Scientist: The surface this nanobody covers on gacR is mostly helical, with charged side chains lying among nonpolar ones. Both chains are numbered sequentially, with no antibody scheme.

The gacR target: MALSTITEREKSDIPMIIDKSIQFLLLEENITQEGIFRVSPNQKQLTDLKNNVNAGYITTLDGIDDAHLISSFVKAFLREMPIPLFTFDLYHSLVDCVINEEKYDCDKIKISNAIVLVLQKLPKPNFLLAKSLISLLWKISTKSSQNKMTTSNLAVTVAPNVLYPKLLDIRSLTNANATIEFIISNFNNIF

The starting binder: EVQLVESGGGVVQPGGSLRLSCAASGFTFSRYWMSWVRQAPGKGPEWVSWIDSKGSETWYADSVKGRFTISRDNSKNTLYLQMNSLRPEDTALYYCATEQYDMGWTKSSSQGTLVTVSS

How does the binder sit on that surface?

Colleague: Its W33, W50 and W59 gather around the target helix carrying W138, K139 and T142, while its R31 and D52 form salt bridges with target E29 and K143, respectively. All structures and binding outcomes here are computational estimates, and none has been measured. Each candidate is compared with the reference, the best design so far.

Scientist: What does the swap E99D do?

Colleague: Binder E99 rests against target L26, hydrogen-bonds to S135 and forms a salt bridge with K139. The predicted effect is positive, so this becomes the reference. D99 keeps the L26 contact and the salt bridge, though the S135 bond goes and binder W105 leaves target K131. The shorter acid may hold its charge near K139 with less flexibility, but the contacts alone don't explain the gain.

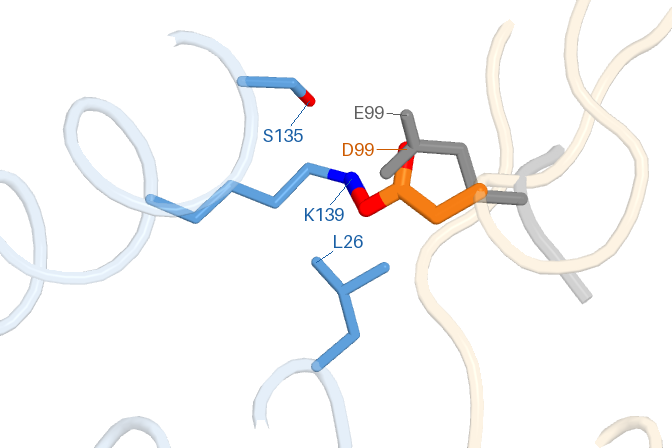
Binder swap E99D, with the old side chain in gray, the new one in orange, and target L26, S135 and K139 in blue. Here and below, any dashes link polar atoms that lie close in one sampled model; the text counts only contacts that most of the models share.

Scientist: And D99N at the same position?

Colleague: D99 lies against target L26 and pairs with K139. With asparagine, the modelled interaction gets much weaker, and the binder has no reliable placement. The amide is about the same size but neutral, which suggests that the charge facing K139 matters. D99 stays.

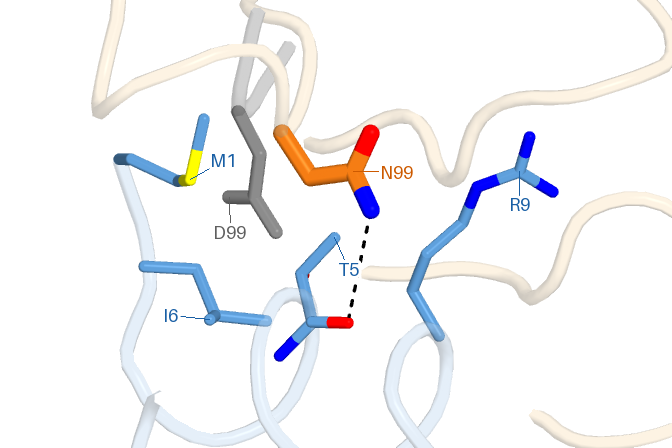
Binder swap D99N, shown with target M1, T5, I6 and R9.

Scientist: What about R31W+M103F+G104Y?

Colleague: Binder R31 touches target L27 and pairs with E29, while binder M103 and G104 only graze target K131 and D13, respectively. The combination brings a large predicted loss and is dropped. No dependable pose emerges. Losing the salt bridge or adding three bulky rings could be responsible, but the swaps can't be judged separately.

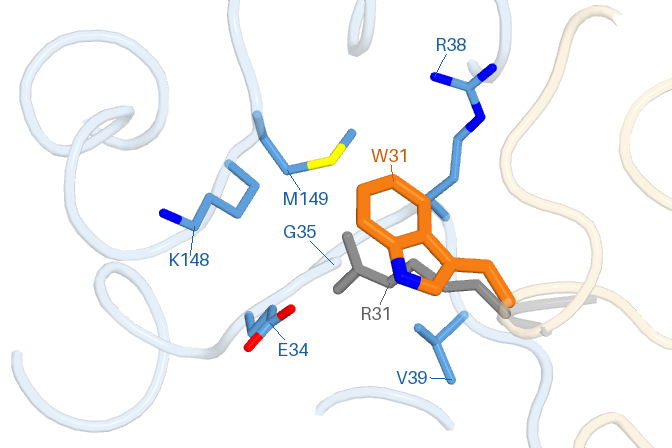
Binder swap R31W, with target residues including E34, R38 and K148.

Scientist: How does R31Q fare alone?

Colleague: It replaces the arginine that meets target L27 and E29, and it is predicted to destabilize the complex greatly. The new contacts are uncertain. Glutamine is polar but shorter and uncharged, so the target's acid probably favors a long, positive partner. The reference keeps R31.

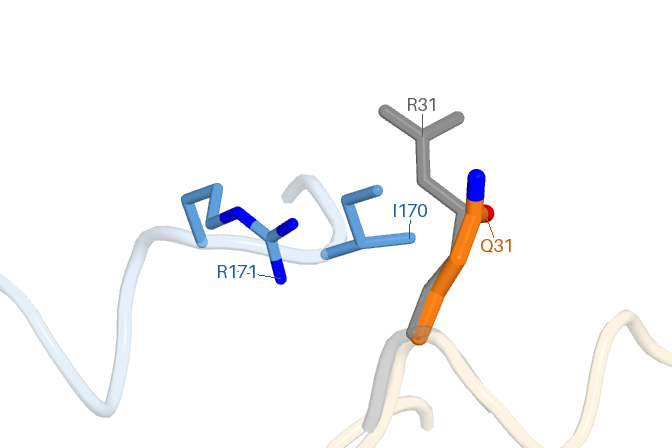
Binder swap R31Q, shown with target I170 and R171.

Scientist: Suppose the candidate is D99W+M103F.

Colleague: Binder D99 contacts target L26 and K139, and binder M103 brushes target K131. The predicted effect is strongly negative, with no trustworthy bound arrangement, so neither swap is kept. Removing the acid could be enough, as D99N suggests, and the part played by F103 is unknown.

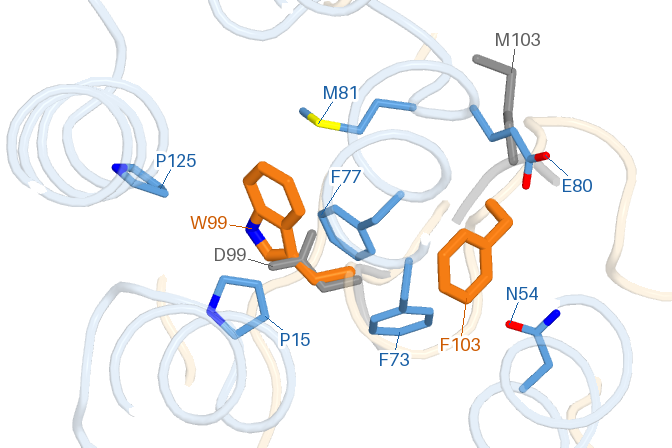
Binder swaps D99W+M103F, with target residues including F73, F77 and M81.

Scientist: What happens with S53G?

Colleague: Binder S53 makes a hydrogen bond to target E28. The modelled interaction becomes far weaker, and S53 stays. Glycine removes the hydroxyl and frees the backbone, which might loosen the loop that also carries binder D52. Without a credible pose, that remains a guess.

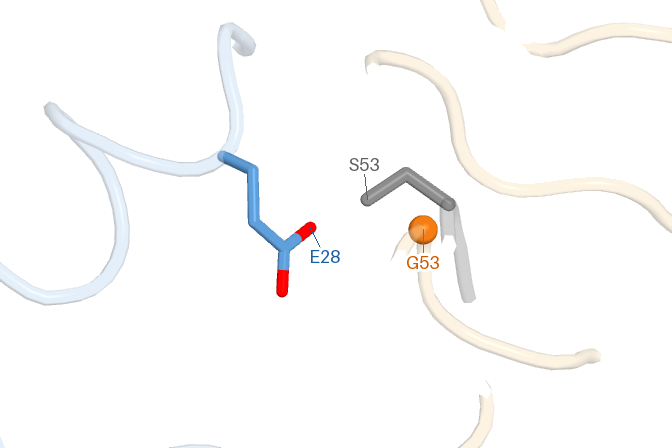
Binder swap S53G, shown with target E28.

Scientist: And Q100Y+D102S+M103L, in the binder's third variable loop?

Colleague: Binder Q100 leans on target Q23, while binder D102 and M103 hardly reach target K131. This is a predicted gain, and all three swaps enter the reference. Y100 makes a backbone hydrogen bond with target Q23, S102 hydrogen-bonds to target D19, and L103 settles against target L128 and S132. Binder W105 loses a contact with target I14. A neutral hydroxyl plausibly suits D19 better than another acid does, and leucine offers L128 a nonpolar partner, but no single swap can take the credit.

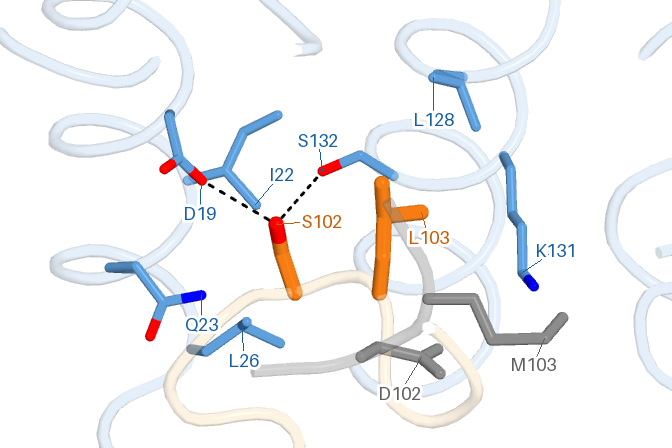
Binder swaps D102S+M103L, with target residues including D19, L128, K131 and S132.

Scientist: What does W59Y do?

Colleague: Binder W59 lies against target W138 and T142. A large predicted loss follows, leaving the reference unchanged. The binder can't be placed with confidence. Tyrosine is still aromatic, so perhaps its hydroxyl is poorly accommodated at this largely nonpolar contact.

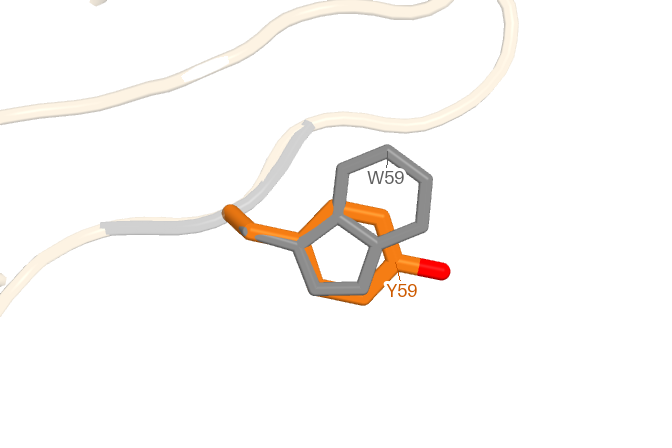
A close view of binder swap W59Y.

Scientist: How about W33Y?

Colleague: Binder W33 presses against target W138 and K139. Tyrosine here is predicted to destabilize the complex severely, so W33 remains. There is no firm pose to inspect, but tryptophan's broad double ring may cover the target's ring and the lysine's carbon chain in a way tyrosine cannot.

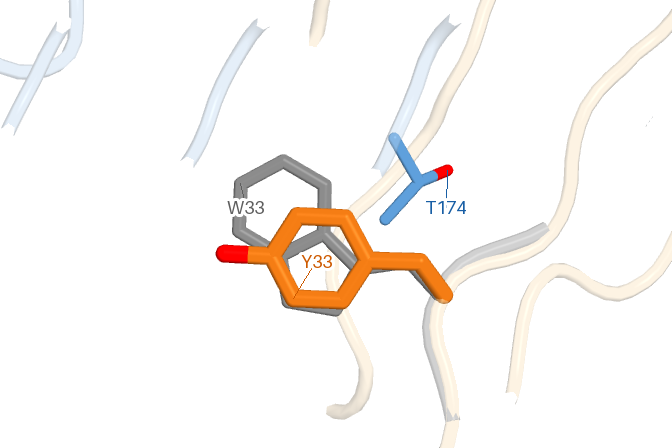
Binder swap W33Y, shown with target T174.

Scientist: Back at position 31, what comes of R31Y?

Colleague: Binder R31 still touches target L27 and bridges to E29. The modelled interaction gets much weaker, the placement is unreliable, and the swap is set aside. A ring could in principle pack against leucine, but like glutamine it offers E29 no positive charge, which is the likely common cause.

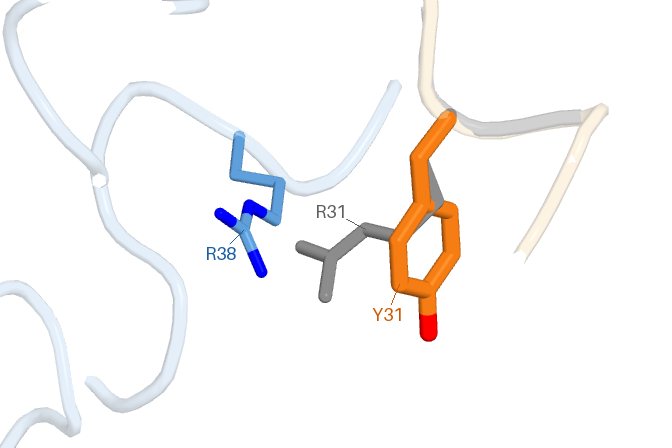
Binder swap R31Y, shown with target R38.

Scientist: What about D52E+Y100Q+S102D?

Colleague: Binder D52 pairs with target K143, Y100 has its backbone bond with target Q23, and S102 bonds to target D19. The predicted effect is sharply negative, and the reference holds. No convincing pose is available. An acid at 102 might repel D19, and the longer acid at 52 might fit poorly, but their effects are entangled.

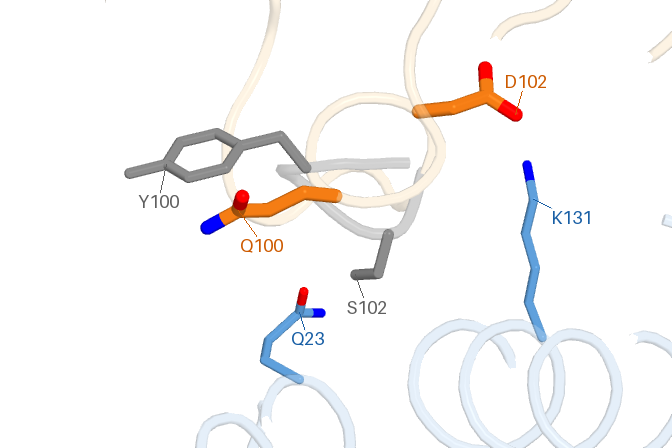
Binder swaps Y100Q+S102D, shown with target Q23 and K131.

Scientist: And D52Q+Y100Q+S102D?

Colleague: The same contacts with target K143, Q23 and D19 are involved. Again the predicted loss is large, the pose is uncertain, and nothing carries forward. Glutamine cannot make the salt bridge, but both candidates also restore the starting residues at 100 and 102. That shared change could account for both results, so neither isolates position 52.

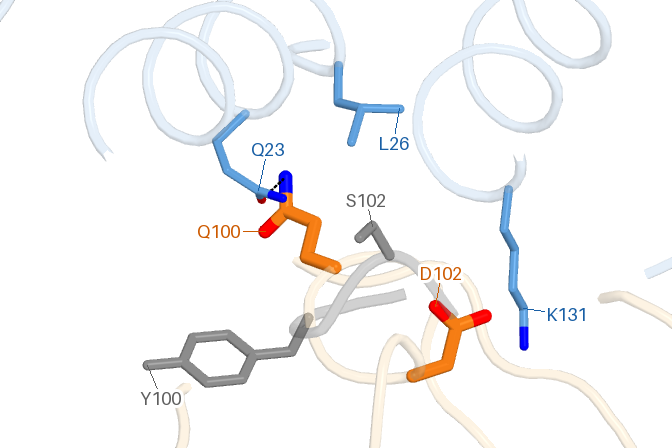
Binder swaps Y100Q+S102D, shown with target Q23, L26 and K131.

Scientist: How does W59F compare with the reference?

Colleague: Binder W59 sits against target W138 and T142. With phenylalanine, the modelled interaction gets much stronger, and this becomes the reference. F59 touches the same two residues. Elsewhere, binder K54 now meets target E28 and binder L103 reaches target D13. Binder S53 loses its hydrogen bond to E28, so that bond alone is unlikely to explain S53G. A compact ring without tyrosine's hydroxyl may let the whole binder seat better.

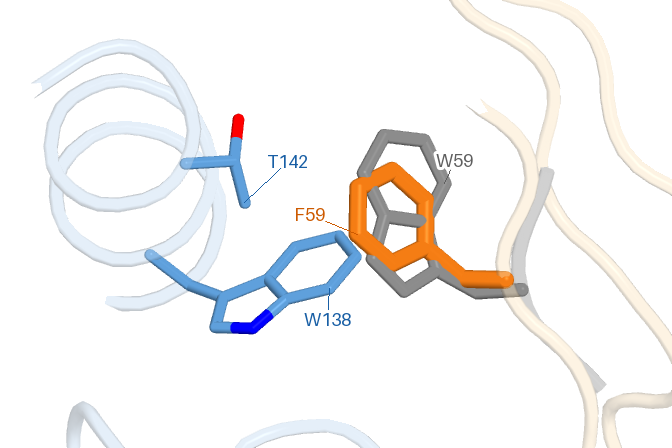
Binder swap W59F, shown with target W138 and T142.

Scientist: And F59L?

Colleague: Binder F59 contacts target W138 and T142. Leucine is predicted to destabilize the complex greatly, so F59 stays. The new contacts can't be trusted, but being nonpolar seems insufficient here. Target W138 probably favors a flat aromatic face over a branched chain.

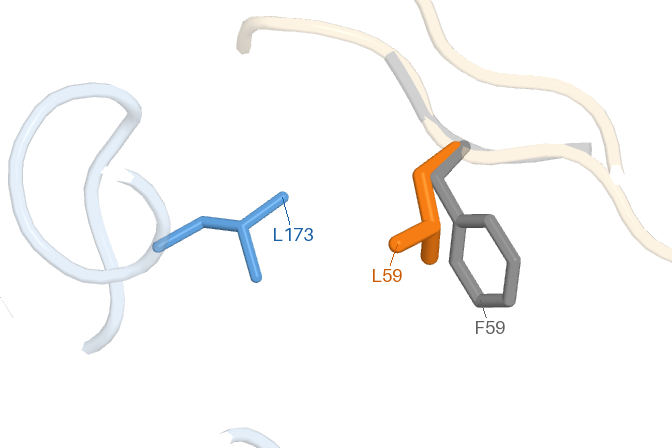
Binder swap F59L, shown with target L173.

Scientist: Which design is best overall?

Colleague: The one carrying W59F+E99D+Q100Y+D102S+M103L. It shows a large predicted gain over the start, with moderate confidence in its modelled interface.

Its sequence: EVQLVESGGGVVQPGGSLRLSCAASGFTFSRYWMSWVRQAPGKGPEWVSWIDSKGSETFYADSVKGRFTISRDNSKNTLYLQMNSLRPEDTALYYCATDYYSLGWTKSSSQGTLVTVSS

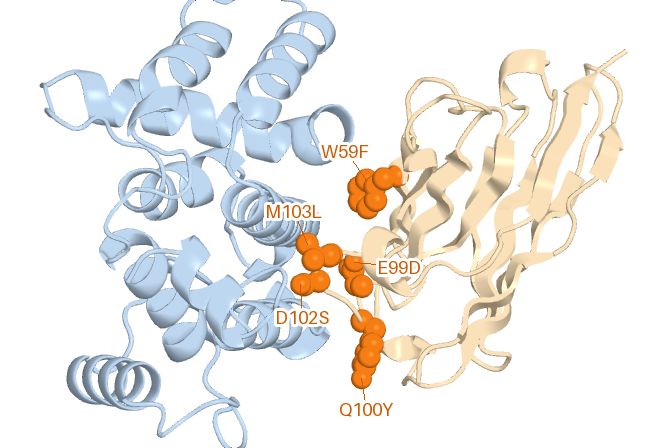
The whole final complex, with the target in pale blue, the binder in pale orange, and side chains that differ from the start as orange spheres.

Scientist: So what does this target want from a binder?

Colleague: The predictions favor an aromatic cluster supported by matched charges. Binder W33, W50 and F59 surround target W138, while binder W47 and W50 meet target N188, although those two binder positions are never varied. Position 33 prefers tryptophan to tyrosine, and 59 does best with phenylalanine. The favored charges are binder R31 facing target E29 and the short acid D99 facing target K139. Binder D52 also pairs with target K143, with less direct evidence of its importance.

Binder Y100, S102 and L103 are favored as a group, placing a small hydroxyl by target D19 and S132 and a nonpolar side chain against target L128. The predictions argue against neutralizing 31 or 99, putting glycine at 53, or using tyrosine or leucine at 59.